# A helical minibinder against a DUF2795 domain

The target was a DUF2795 domain-containing protein from Propionibacteriales, and the sequence used may represent one domain of it. Its site lay across helices and adjoining loops, with a mixture of hydrophobic and charged side chains. Every structure and binding effect described here was predicted by computation, and none was measured.

Target sequence: MSPATADVTVTPTADVVPAEPVTRVEILEILDDAFATGPASRGQLVQAARAQGARREVVSLLEQIPDRHYIHQRQLWVHMPQVPVGL

Starting binder: SEAERQLRLVERFAAEVRAGRRDLPRALRRVKREGPRLMARLVRESRGPEEMARYERRFERYVGGANEADVTRDDVLIALANLEVQLRRVLAE

Predicted complex (target, then binder):
Amino acid sequence: MSPATADVTVTPTADVVPAEPVTRVEILEILDDAFATGPASRGQLVQAARAQGARREVVSLLEQIPDRHYIHQRQLWVHMPQVPVGL
Amino acid sequence: SEAERQLRLVERFAAEVRAGRRDLPRALRRVKREGPRLMARLVRESRGPEEMARYERRFERYVGGANEADVTRDDVLIALANLEVQLRRVLAE
Repeated sequence: MSPATADVTVTPTADVVPAEPVTRVEILEILDDAFATGPASRGQLVQAARAQGARREVVSLLEQIPDRHYIHQRQLWVHMPQVPVGL
Repeated sequence: SEAERQLRLVERFAAEVRAGRRDLPRALRRVKREGPRLMARLVRESRGPEEMARYERRFERYVGGANEADVTRDDVLIALANLEVQLRRVLAE
């Protein structure tokens, strides 16, 4: 038996199914209430996303933005230029 | 239905914006003026006043921060995508 690595391939996990790309619309839907009472910090945005059941990819994107107060969703996209609008 | 017709009109407008065939300041003014009126008619009928008030606050938060002096194509497309999502929700009910 000499197929050294052929039989021991990386076993796909139960979550190998491709995830849909994150879009700016998805993030906005999740953060719908995040600015309702005023500016939101990064931590508040992350917590709001988790409270809405946001998938891991969305939370990770929010965790990577600078830690400051944001007053409008427009201020997020400069830190997420790779995220398409998602029409 | 009216919601179906409006969705198709919004989708056509968005396609023109993506293609660069719309003046962005003028497109932003139109969305800010007409979007809330359209959704007030449709959301009030299908979801009631609490949902309409929530939509109105959301719309102002998402498009109200953009202005004609620095509007980008993405600003307009995000506003239109928000309308498309809300219209699809109305149609799904």

The binder met the site with helix 3, helix 4 and the loop between them. Helix 3 lay against the target's L28, D32 and H72, the loop passed the target's R74, and helix 4 faced the target's W77, V85 and L87.

## Helix 4 and the target's C-terminal end

A81E, in helix 4, ranked lower than the starting design. The alanine had rested against the target's L87, whereas the glutamate variant could not be placed on the target with confidence. A long, charged side chain was probably a poor match for this nonpolar spot.

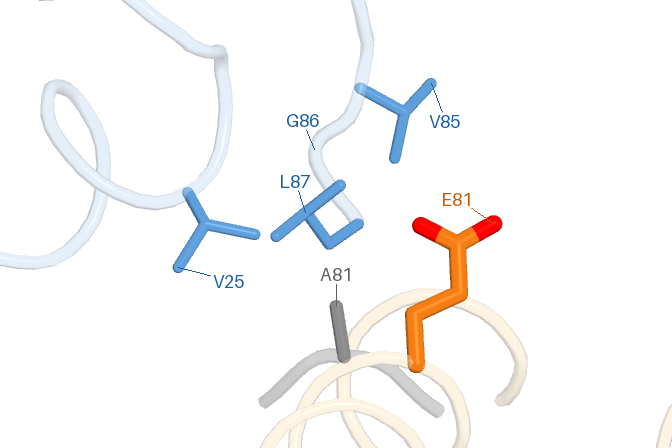
A81E near the target's V25, V85 and L87, with the old side chain in gray, the new one in orange and target residues in blue. Only one of the repeated predictions is pictured each time, with dashes for its possible hydrogen bonds; only those that persist from model to model count as bonds in the text.

A81G scored level with the start and was not kept. With the methyl group gone, packing against the target's L87 gave way to glancing contacts with V25 and L87. The methyl apparently contributed little, so what mattered about alanine may have been its small size.

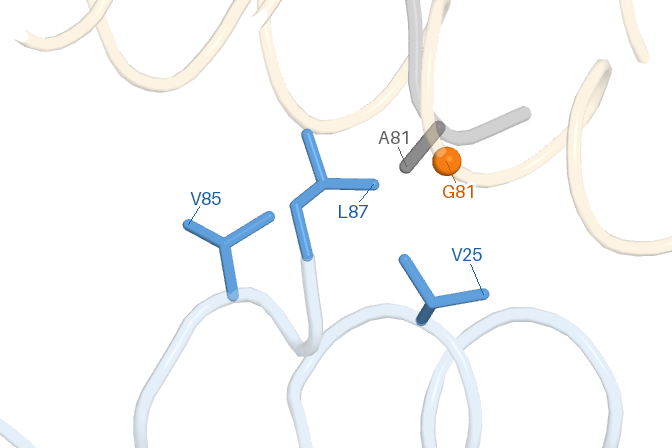
A81G beside the target's V25, V85 and L87.

V85R, a turn further along the binder's helix 4, also left the ranking essentially unchanged. The valine had only brushed the target's V25 and E29, while the arginine lay against E29 and formed a salt bridge with it. However, the binder's R89 lost its own bridge to E29, which suggests that one ion pair simply replaced another. The start remained the running best.

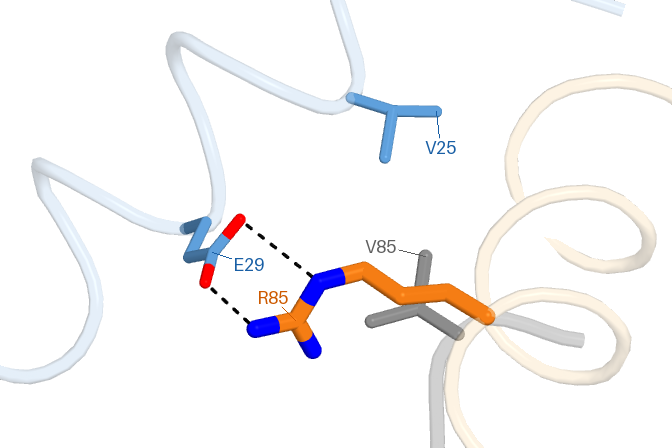
The binder's V85R with the target's V25 and E29.

## Around the target's R74 and L87

D75A was predicted to impair binding. Near the beginning of helix 4, the aspartate had packed against the target's R74 and paired with its positive charge. Alanine cannot make that salt bridge, a likely reason why the variant had no reliable pose.

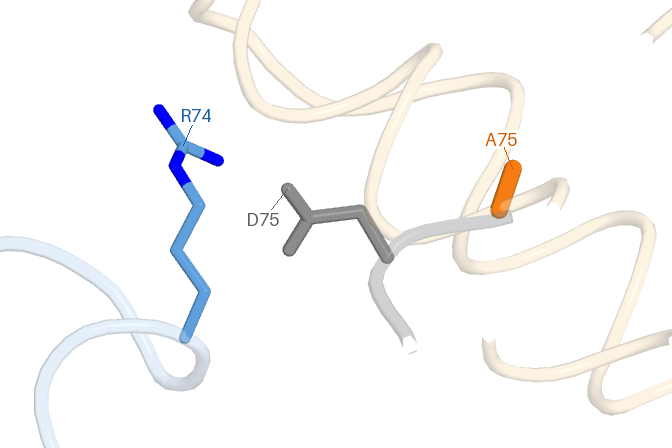
D75A opposite the target's R74.

D75V likewise scored below the start, and its placement was again uncertain. Valine offers more surface than alanine for packing on the target's R74, but it also lacks a carboxylate. Together, the two substitutions pointed to charge as the useful feature of the aspartate.

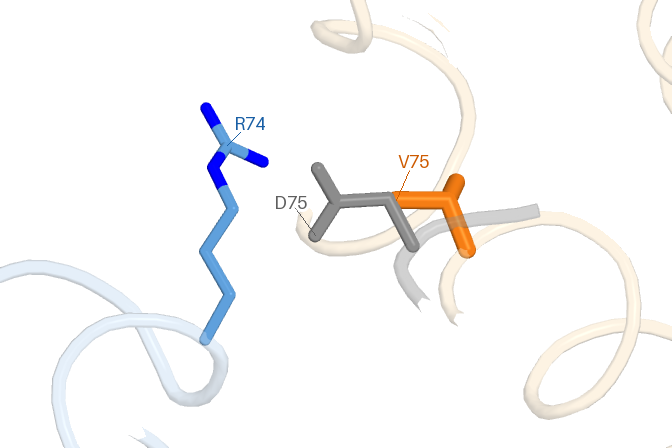
D75V and the target's R74.

Back in the middle of helix 4, A81F ranked lower than the start. Where alanine had fitted against the target's L87, phenylalanine left no well-defined complex. Since a hydrophobic ring had now fared poorly along with a charged chain, lack of room seemed a better explanation than polarity alone.

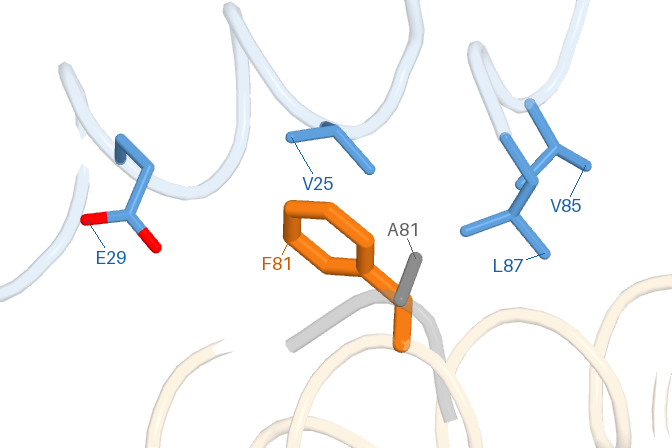
A81F among the target's V25, E29, V85 and L87.

R18T, in helix 1, made no appreciable difference to predicted binding and was not carried forward. The arginine had grazed the target's L87, and the threonine made no lasting contact. So marginal an interaction was apparently dispensable.

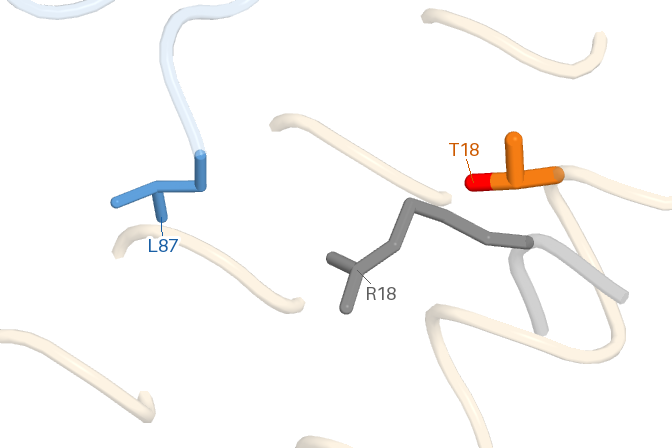
R18T shown with the target's L87.

The loop substitution D70W scored below the start. Like the binder's D75, D70 had formed a salt bridge with the target's R74, and with tryptophan there the binder's position became uncertain. This was consistent with R74 favoring acidic partners, although the lost charge could not be separated from the added bulk.

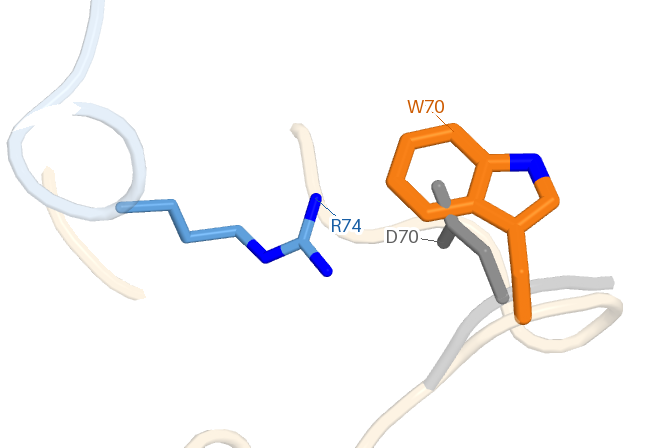
D70W near the target's R74, with the variant superimposed on the earlier design's pose.

Y62H, in helix 3, was predicted to impair binding. The tyrosine had packed against the target's L28 and made a backbone hydrogen bond with Q73, while the histidine variant gave no dependable arrangement of the two chains. Its smaller, more polar ring probably covered the leucine less well.

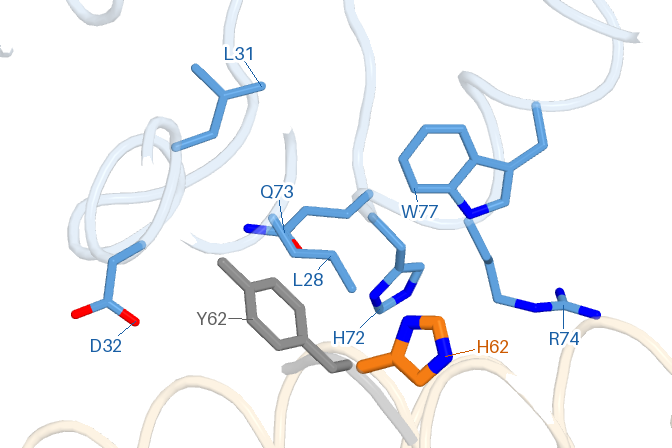
Y62H amid the target's L28, D32, H72, Q73 and W77.

A81T ranked lower too, leaving the start as the running best. The alanine's contact with the target's L87 again gave way to an uncertain pose. Threonine is only modestly larger, but it branches close to the backbone. With glycine tolerated and glutamate, phenylalanine and threonine all disfavored, the position appeared to have room for little more than a methyl group.

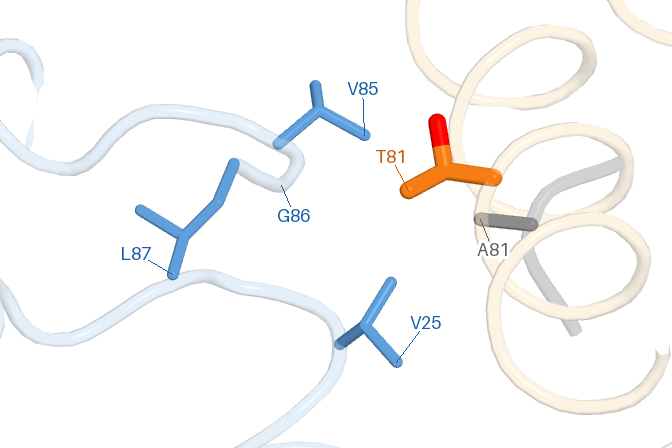
A81T next to the target's V25, V85 and L87.

## Along helices 3 and 4

Y55R, in helix 3, scored above the start and became the running best. Neither the tyrosine nor the arginine held a steady contact with the target, so the contacts did not explain the gain. A longer-range attraction to the target's acidic residues was one possibility.

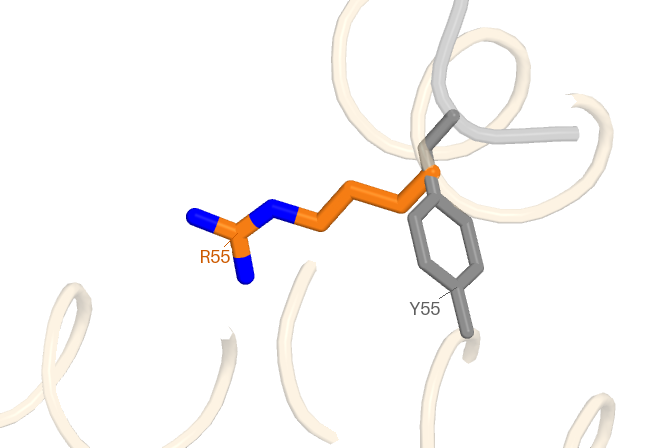
Y55R, with no target residue near enough to be drawn.

Added to that design, I78L was predicted to improve binding and was kept. The isoleucine in helix 4 had packed against the target's R24, W77 and V85. Leucine retained those contacts and also reached the target's V25 and L28. The two side chains are the same size, but leucine branches further from the backbone, which seemed to let it fill this largely hydrophobic surface more completely.

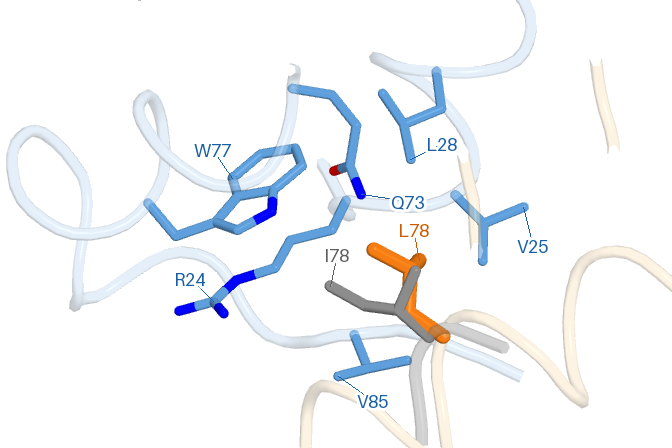
I78L with the target's R24, V25, L28, W77 and V85.

## In and beside the connecting loop

D75H ranked far lower than the running best. The aspartate had supplied packing and a salt bridge to the target's R74, and with histidine no trustworthy pose emerged. Histidine is polar but mostly uncharged at neutral pH, so it shared with alanine and valine the probable defect of offering R74 no negative charge.

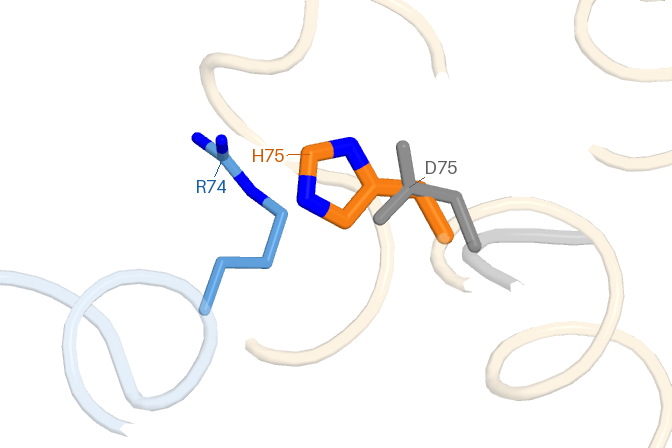
D75H facing the target's R74.

A66L, in the loop, scored far above the running best and was carried forward with Y55R and I78L. Both alanine and leucine lay against the target's R74, and the larger side chain may have covered more of its aliphatic stem. Elsewhere, the binder's R55 gained a salt bridge to the target's E29, R58 packed against D32, and Y62 made a backbone hydrogen bond with H72. Meanwhile, the binder's R61 lost its hydrogen bond to the target's D32 backbone, and D74 lost its bridge to R24. The gain may therefore have reflected a broader settling of the interface as well as local packing.

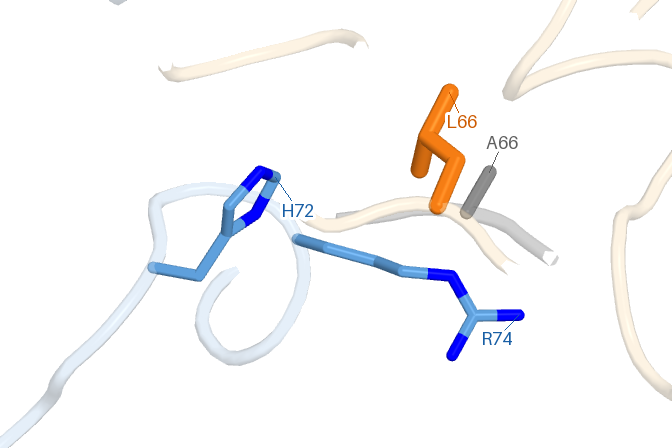
A66L beside the target's H72 and R74.

## The target's acidic patch and beyond

Q86V, in helix 4, was predicted to impair binding relative to the new running best. The glutamine had donated a hydrogen bond to the target's E29, whereas valine, shorter and nonpolar, made no persistent contact. The binder also lost R54's salt bridge to the target's D33 and the packing of its A81 and V85 on the target's V25 and E29, respectively. Its R61 recovered the hydrogen bond to the target's D32 backbone, but apparently this did not compensate.

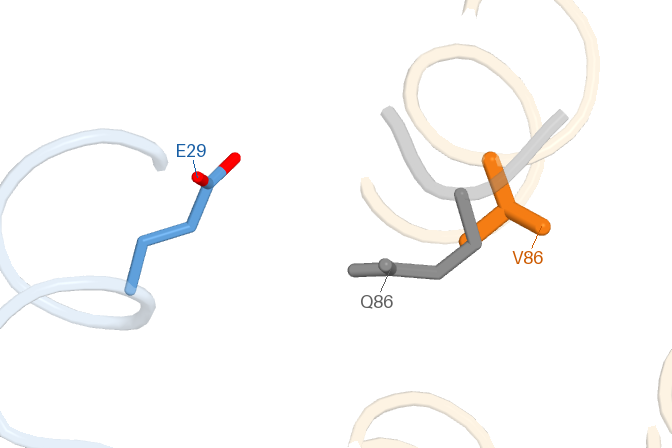
Q86V and the target's E29.

R58A ranked higher and became the running best. This helix 3 arginine had packed against the target's E29 and D32 and formed salt bridges with both, while alanine kept only the packing on D32. The binder's R61 regained its hydrogen bond to the target's D32 backbone, D74 again bridged to R24, and L66 shifted from R74 to H72. The binder's D75 and L77 ceased packing on the target's R74 and V85, respectively. With neighboring binder arginines already serving the acidic patch, R58 may have been redundant, and a small, helix-favoring residue may have relieved crowding among like charges.

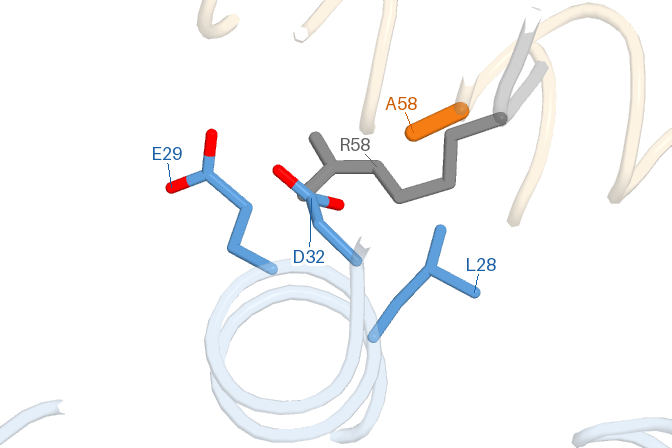
R58A opposite the target's L28, E29 and D32.

G65L, at the end of helix 3, scored far below the running best. Glycine had only skimmed the target's H72, and leucine made similarly faint contact with H72 and L28. Further along the helix, the binder's R54 lost its bridge to the target's D32 and its packing on D33, and R55 lost its bridge to E29. The binder's R57 took over those R54 contacts, and R61 also paired with the target's D32. This exchange suggested that a bulky side chain here displaced the helix.

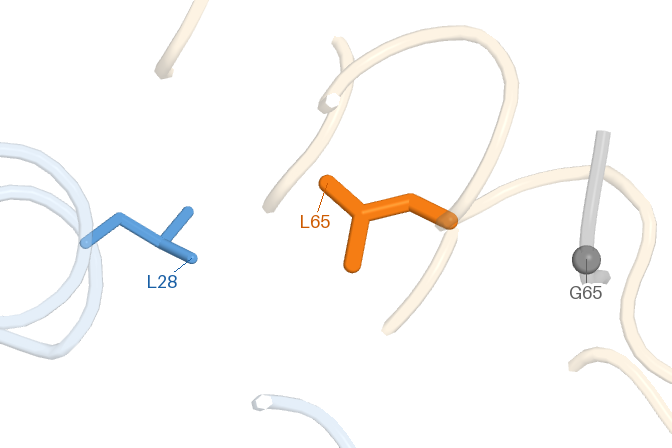
G65L near the target's L28, with the old binder superimposed on the new pose.

In helix 1, L9R ranked about even with the running best and was not retained. Neither side chain engaged the target consistently, which probably explains why so large a chemical change mattered so little.

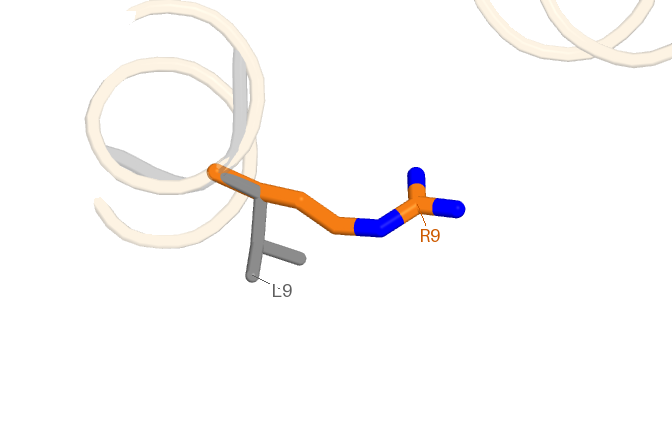
L9R, with no target residue within drawing range.

R55H was predicted to impair binding severely. In the running best, this helix 3 arginine formed a salt bridge with the target's E29, whereas histidine found no stable partner. The binder's R54 also lost its bridge to the target's D32 and its packing on D33, and A58 came off D32, while the binder's R61 bridged to E29 and D32. Arginine had now outranked both tyrosine and histidine here, suggesting that its reach and positive charge suited the acidic patch.

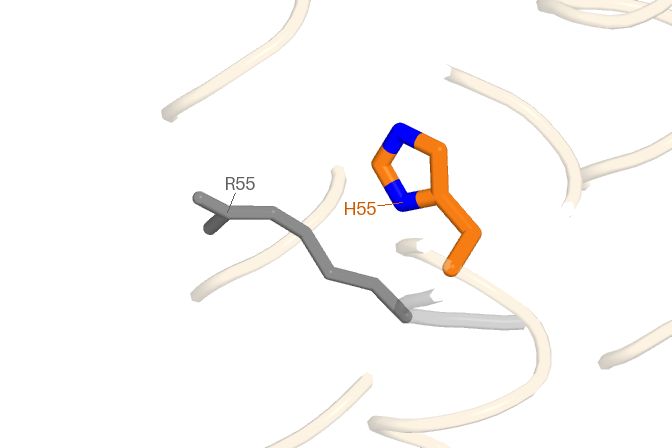
R55H, with the old binder overlaid on the new pose and no target residue close enough to show.

## The interface as a whole

The best design overall carried Y55R, R58A, A66L and I78L. It ranked far higher than the start, and its interface was predicted with confidence.

Final binder: SEAERQLRLVERFAAEVRAGRRDLPRALRRVKREGPRLMARLVRESRGPEEMARRERAFERYVGGLNEADVTRDDVLLALANLEVQLRRVLAE

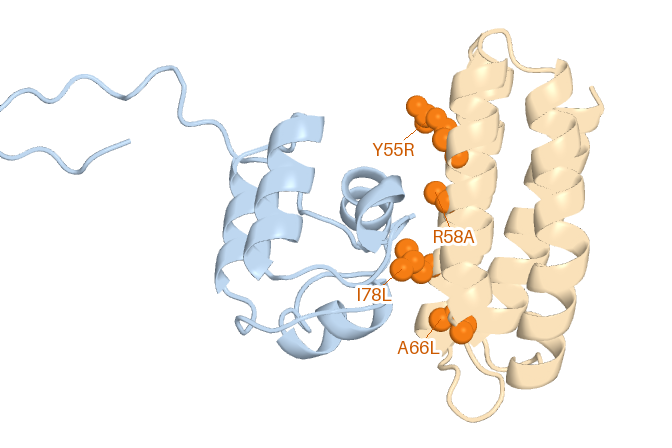
The final complex, with the target in pale blue, the binder in pale orange and the side chains that differ from the start as orange spheres.

The predictions favored a closely fitted hydrophobic center flanked by complementary charges. At the center, the binder's L78 covered the target's R24, V25, L28, W77 and V85, while its Y62 lay against the target's L28, H72 and Q73. Leucine was preferred to isoleucine at binder position 78, and tyrosine to histidine at 62. In the loop, leucine was strongly preferred to alanine at 66, where it ended up against the target's H72.

On one flank, the predictions favored aspartates at binder positions 70 and 75 to pair with the target's R74, and the binder's D74 made a similar bridge to R24. On the other, the target's E29, D32 and D33 were met by the binder's R54, R55, R61 and R89, with Q86 donating a hydrogen bond. Of these, only R55 and Q86 were tested by substitution. More arginine was not always better, since it added nothing at binder position 85 and alanine outranked it at 58.

The changes to avoid, by these predictions, were removing the acids around the target's R74, giving up the bonds that binder positions 55 and 86 made to its E29, and adding bulk where small residues sat. The favored binder kept glycine at 65 and nothing larger than alanine at 81.